# Mutations in an antibody Fv against a Bacillus XRE family transcriptional regulator

The target, an XRE family transcriptional regulator from Bacillus: MKNNVVAKLVGRKLREIRDKRNYSQRQLAEKLGVSDSYLSKVEKGQPVSLKLLERIADILNVHISYFFIEDDELNEFSDAQKELLFEPDLSLDKIKEKFQFIKYQDKEVTDDELRVMLNVLEVYRNSKNEGRTN

The starting Fv, with heavy (HC) and light (LC) chains each numbered sequentially: VH: QVQLVQSGAEVKKPGASVKVSCKASGYTFTVFYMHWVRQAPGQGLEWMGYINPERGKTKYNEKFKGKATMTSDTSASTAYMELSSLRSDDTAVYYCARDNFPSLAFDYWGQGTTVTVSS VL: DIVMTQSPSTLSASVGDRVTITCKASQSIYGYLAWYQQKPGKAPKLLISDASSLQSGVPSRFSGSGSGTEFTLTISSLQPDDFATYFCQQLEAYPDTFGQGTKLEIK

All structures and binding outcomes here were computed, and none was measured.

## Step 1: LC E92K

LC Glu92, in CDR-L3, rested against target Leu50 and formed main-chain hydrogen bonds with Leu50 and Lys51. Changing it to lysine greatly reduced predicted binding, and the starting design remained the running best. The variant had no reliable pose. Lysine can make the same backbone bonds, so the likelier cause was the positive charge introduced near target Lys51 and Arg132.

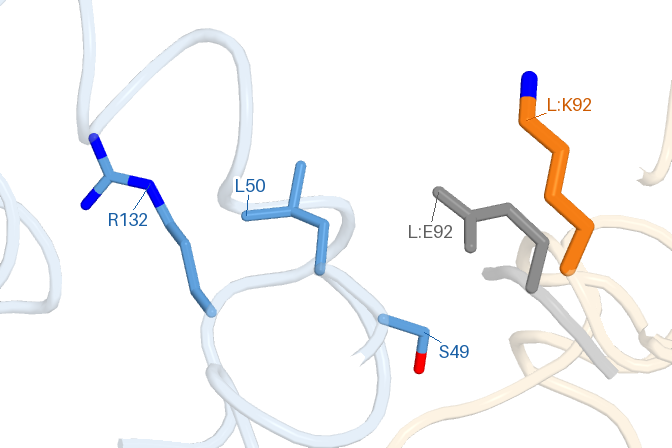
LC E92K beside target Ser49, Leu50 and Arg132, with the old side chain gray, the new one orange and target residues blue. Here and below, any dashes link polar atoms that lie close in one sampled model; the text follows the consensus of the predictions, so the two can differ.

## Step 2: HC Y33D

Aspartate replaced HC Tyr33, a CDR-H1 residue that lay against target Arg55 and hydrogen-bonded to target Asp58. Predicted binding was essentially unchanged, and tyrosine was kept. The aspartate formed a salt bridge with target Arg55, but the hydrogen bonds to Asp58 from this position and from HC Asn52 disappeared. The new ion pair may have roughly repaid those losses.

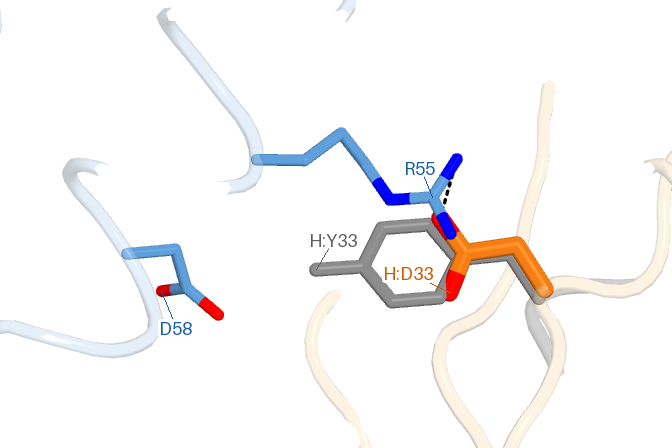
HC Y33D with target Arg55 and Asp58.

## Step 3: LC D96F

LC Asp96, in CDR-L3, contacted target Lys51 and formed a salt bridge with it. With phenylalanine there, the modelled interaction became far weaker, and the mutation was dropped. No dependable binding geometry emerged. The ring probably crowded the lysine while depriving its ammonium group of a counter-charge.

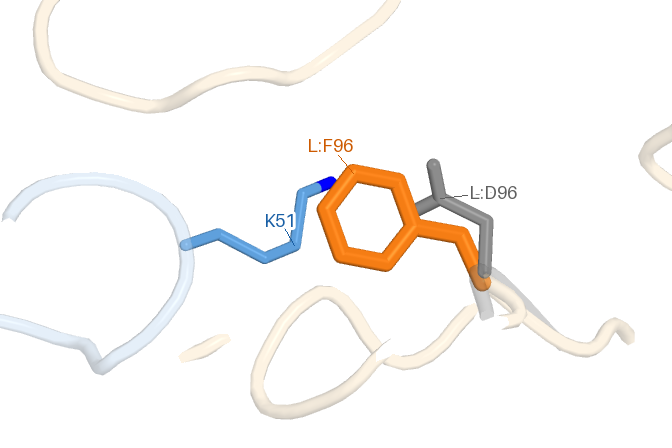
LC D96F overlaid on the earlier design's pose, with target Lys51.

## Step 4: HC F101L

Leucine was substituted for HC Phe101, which reached from CDR-H3 to target Leu32, Val34, Leu52 and Arg55. Predicted binding improved, making this variant the running best.

Leucine kept the contacts with Val34, Leu52 and Arg55 but left Leu32. Elsewhere, HC Lys59 lost its salt bridge to target Glu54, LC Tyr32 its contact with target Val48, and LC Glu92 its main-chain bond to target Leu50. These losses did not explain the gain, although a smaller side chain may have fitted the patch more easily.

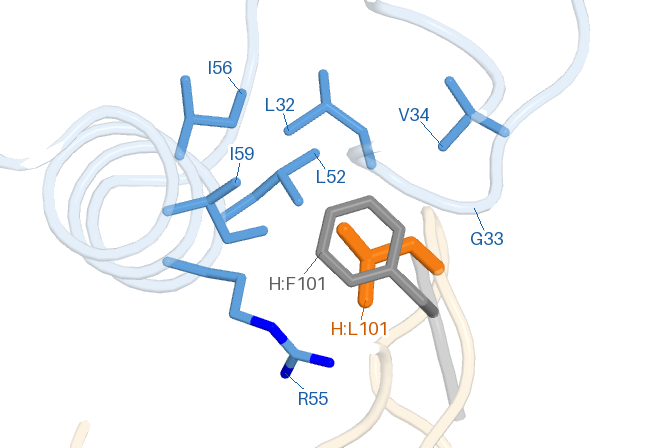
HC F101L among target Leu32, Gly33, Val34, Leu52, Arg55, Ile56 and Ile59.

## Step 5: LC Y32G

In the new running best, LC Tyr32 of CDR-L1 leaned on target Ser49. Cutting it back to glycine left predicted binding about level, and the change was not retained. Glycine made no lasting contact, while LC Leu91 gained a backbone hydrogen bond to target Lys51. Either the ring contributed little or that bond compensated.

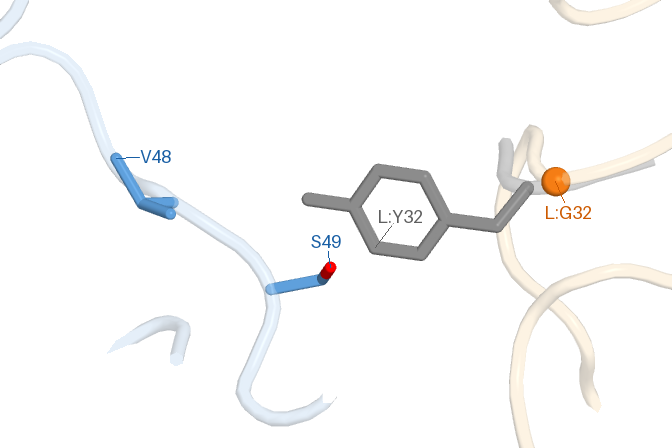
LC Y32G with target Val48 and Ser49.

## Step 6: HC L104P

Proline took the place of HC Leu104, a CDR-H3 residue nestled against target Lys51 and Leu52. Predicted binding was sharply reduced, so leucine stayed.

Proline only grazed target Ser49. HC Asp99 lost its salt bridge to target Arg55, and HC Tyr33 and Asn52 lost their hydrogen bonds to target Asp58. New contacts from HC Val31, HC Pro102 and LC Tyr32 did not offset this. Besides removing nonpolar packing, proline probably reshaped the loop through its restricted backbone.

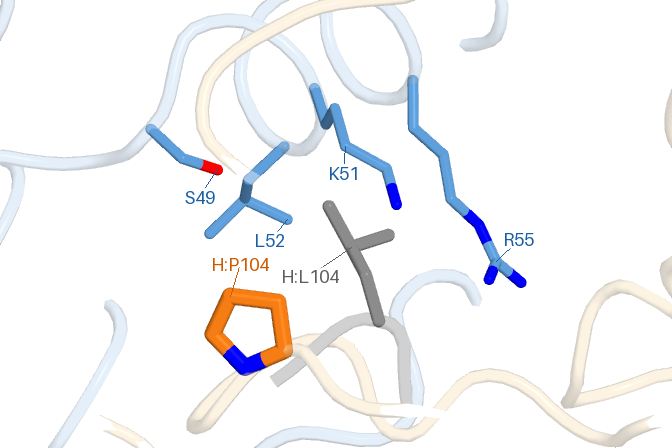
HC L104P with target Ser49, Lys51, Leu52 and Arg55.

## Step 7: HC V31K

HC Val31, in CDR-H1, only brushed target Glu30, Gly33 and Arg55. On mutation to lysine, the modelled interaction grew stronger, and HC V31K joined HC F101L in the running best.

The lysine found no persistent partner. The gains lay in the light chain, where Tyr30 met target Lys2, Tyr32 regained target Val48, and Glu92 made a main-chain bond to target Lys51. Local contacts thus gave no explanation. Better solvation at the rim or longer-range attraction to target Glu30 may have helped.

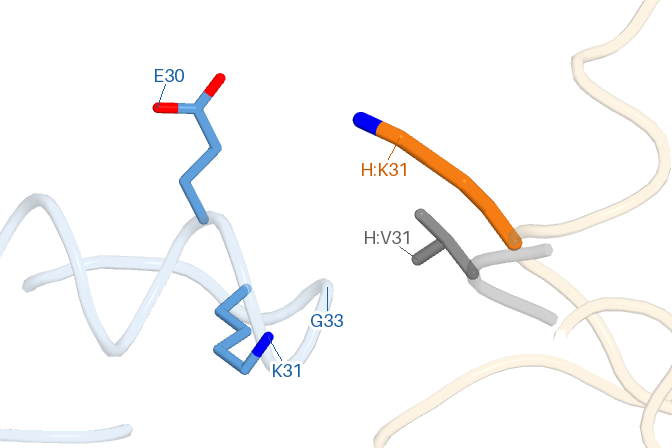
HC V31K near target Glu30, Lys31 and Gly33.

## Step 8: HC K57R

HC Lys57 of CDR-H2, which lay against target Asp58 in a salt bridge, became arginine. This made little difference to predicted binding, and the running best stood.

Arginine kept those interactions and reached further along the target, touching Pro88, pairing with Asp89 and hydrogen-bonding to Asn61. Neighboring HC Arg55 gained other contacts but surrendered its own salt bridge to Asp58 and hydrogen bond to Asn61. The arginines appeared to compete for partners, with little net benefit.

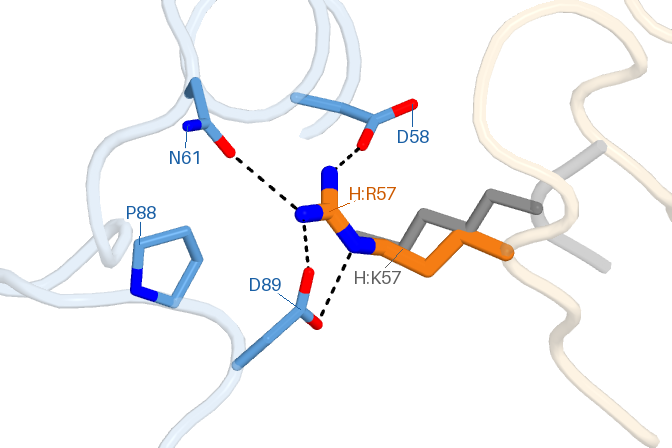
HC K57R with target Asp58, Asn61, Pro88 and Asp89.

## Step 9: HC Y33W

HC Tyr33, still against target Arg55 and hydrogen-bonded to target Asp58, was enlarged to tryptophan. The modelled interaction was about as strong as before, and tyrosine was retained. The indole covered both residues but lacked the hydrogen bond. LC Tyr32 gained a bond to the backbone of target Val48, while HC Arg55 lost its bond to target Asn61. Broader packing seemingly balanced the lost polar contacts.

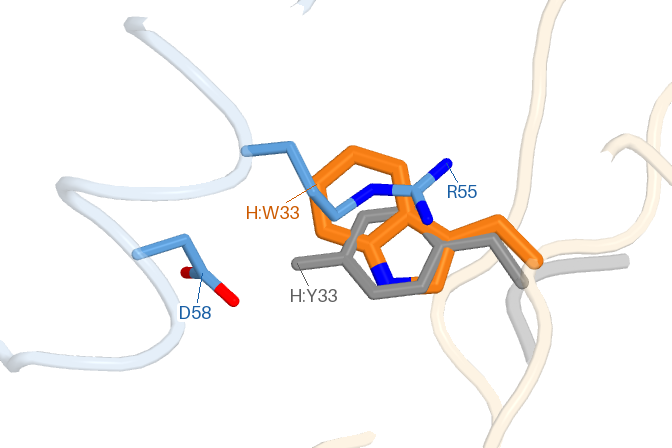
HC Y33W with target Arg55 and Asp58.

## Step 10: HC D99F

Phenylalanine replaced HC Asp99, the CDR-H3 salt-bridge partner of target Arg55. A large reduction in predicted binding followed, and the variant was set aside. It could not be placed on the target with confidence. As at LC position 96, a bulky nonpolar group had displaced a counter-charge, and either the crowding or the lost ion pair could have been responsible.

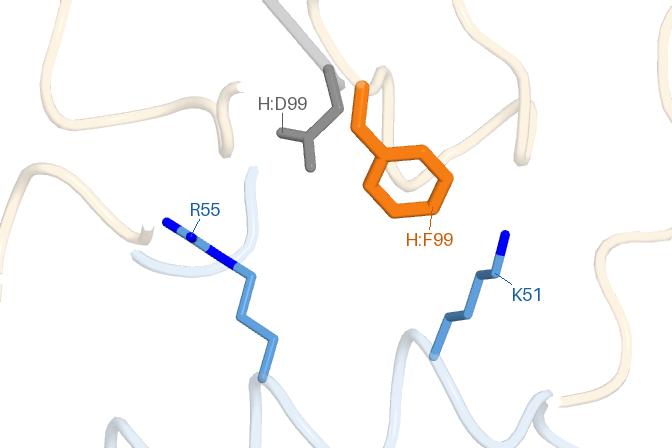
HC D99F with target Lys51 and Arg55.

## Step 11: HC L101P

HC Leu101, whose packing by now was confined to target Arg55, was changed to proline. The modelled interaction strengthened, and this variant, still carrying HC V31K, became the running best.

Proline settled against target Gly33, and adjacent HC Pro102 reached target Val34. HC Glu54 formed a salt bridge with target Lys31, and LC Tyr32 bonded to the backbone of target Val48. Hydrogen bonds from HC Tyr33 to target Asp58 and from HC Arg55 to target Asn61 were lost, as was the contact of LC Tyr30 with target Met1. A compact, rigid residue may have let the loop sit closer to the target, consistent with the earlier preference for leucine over phenylalanine.

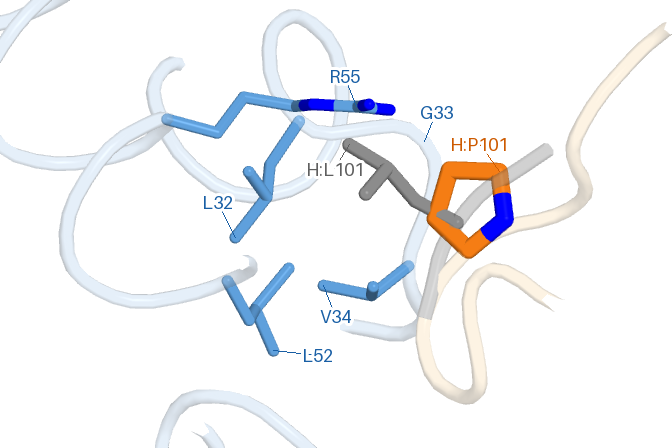
HC L101P among target Leu32, Gly33, Val34, Leu52 and Arg55.

## Step 12: HC A105Y

HC Ala105, in CDR-H3, had no regular contact with the target. Tyrosine in its place left predicted binding practically unchanged and was not adopted. It likewise found no partner, and LC Tyr32 lost a hydrogen bond to the backbone of target Pro47. The added bulk probably lay outside the interface.

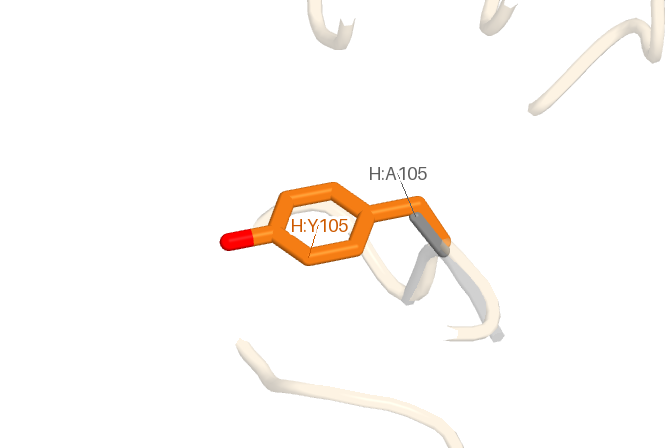
HC A105Y, with no target residue near enough to draw.

## Step 13: LC Y32H

Histidine replaced LC Tyr32, which now lay across target Val48 and Ser49 and hydrogen-bonded to the backbones of Pro47 and Val48. Predicted binding held roughly steady, and the running best kept tyrosine.

Histidine touched only Ser49. HC Arg55 also lost its bonds to target Asp58, and HC Pro101 parted from target Gly33. Together with the glycine variant, this suggested that the tyrosine's contacts were dispensable.

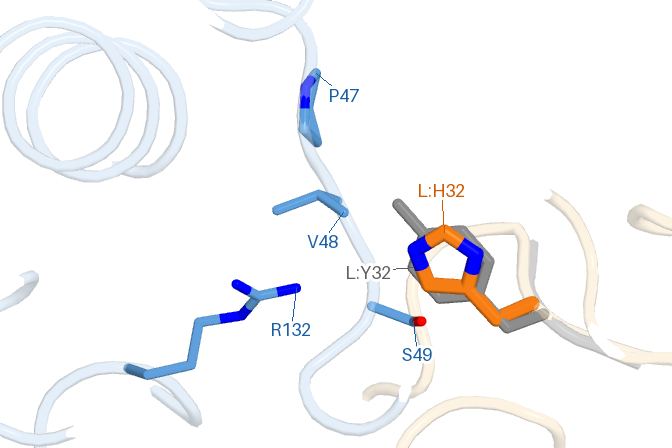
LC Y32H with target Pro47, Val48, Ser49 and Arg132.

## Step 14: LC Q90Y

LC Gln90 of CDR-L3, in marginal contact with target Lys51, was mutated to tyrosine. No clear change in modelled binding resulted, and glutamine stayed. Tyrosine was equally peripheral. Nearby, LC Tyr30, Tyr32 and Glu92 rearranged their contacts along target Pro47 to Leu50, while HC Pro101 left target Gly33. The gains and losses apparently cancelled.

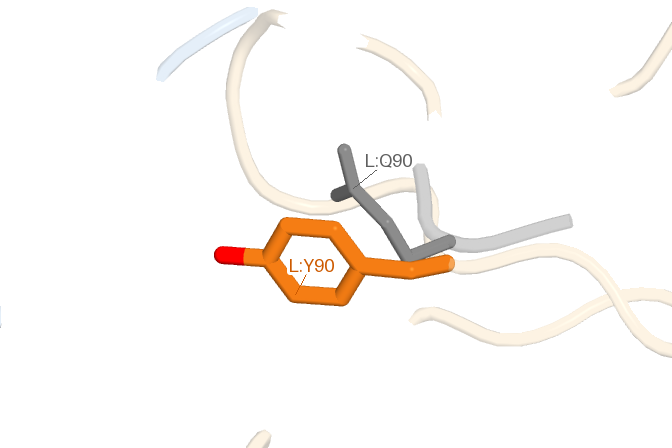
LC Q90Y, with no target residue within drawing distance.

## Step 15: HC R55I

HC Arg55, in CDR-H2, engaged target Asp58 through a salt bridge and a hydrogen bond to its backbone. With isoleucine substituted, predicted binding was much the same, and the running best was kept. Isoleucine made no stable contact. The arginine may have been redundant, since HC Lys57 also paired with Asp58.

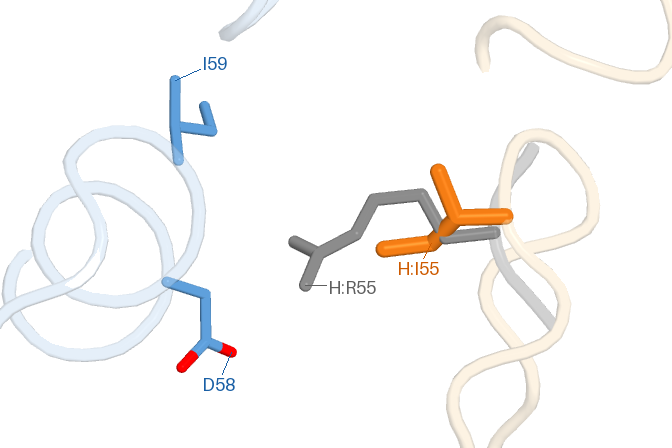
HC R55I with target Asp58 and Ile59.

## The design with HC V31K and HC F101P

The best design overall came from step 11: VH: QVQLVQSGAEVKKPGASVKVSCKASGYTFTKFYMHWVRQAPGQGLEWMGYINPERGKTKYNEKFKGKATMTSDTSASTAYMELSSLRSDDTAVYYCARDNPPSLAFDYWGQGTTVTVSS VL: DIVMTQSPSTLSASVGDRVTITCKASQSIYGYLAWYQQKPGKAPKLLISDASSLQSGVPSRFSGSGSGTEFTLTISSLQPDDFATYFCQQLEAYPDTFGQGTKLEIK

It differed from the start by HC V31K and HC F101P, the latter reached by way of leucine. Its predicted binding was far stronger than the starting design's, and its interface was modelled with confidence.

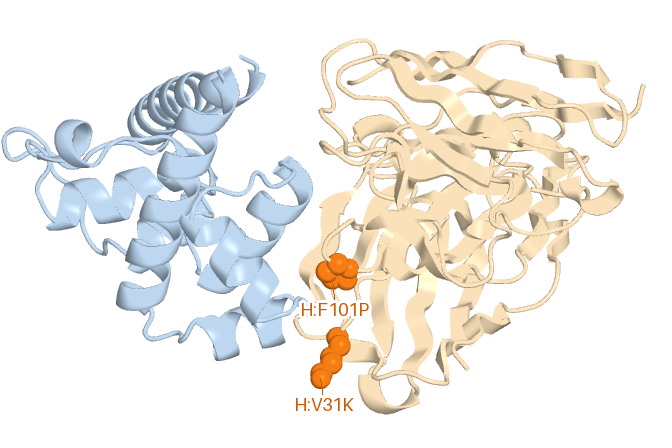
The final complex, with the target pale blue, the binder pale orange and the side chains of HC Lys31 and Pro101 as orange spheres.

## What the predictions favored

The predictions favored acidic partners for the target's basic helix residues: LC Asp96 for Lys51 and HC Asp99 for Arg55. HC Leu104 supplied aliphatic packing against both and against target Leu52. LC Glu92 bonded to the backbone of target Leu50 and Lys51 and, in the final design, paired with target Arg132. Around this core, proline was preferred to leucine and phenylalanine at HC 101, and lysine to valine at HC 31.

Other sites were permissive. HC 33 accepted an aromatic or acidic neighbor for target Arg55, and HC 57 accepted lysine or arginine opposite target Asp58. The substitutions tried at HC 55, HC 105, LC 32 and LC 90 mattered little, and extra contacts alone did not ensure stronger predicted binding.

The changes to avoid, by these predictions, were a bulky nonpolar ring in place of either central aspartate, a positive charge at LC 92, and proline at HC 104, even though proline was favored nearby in the same loop.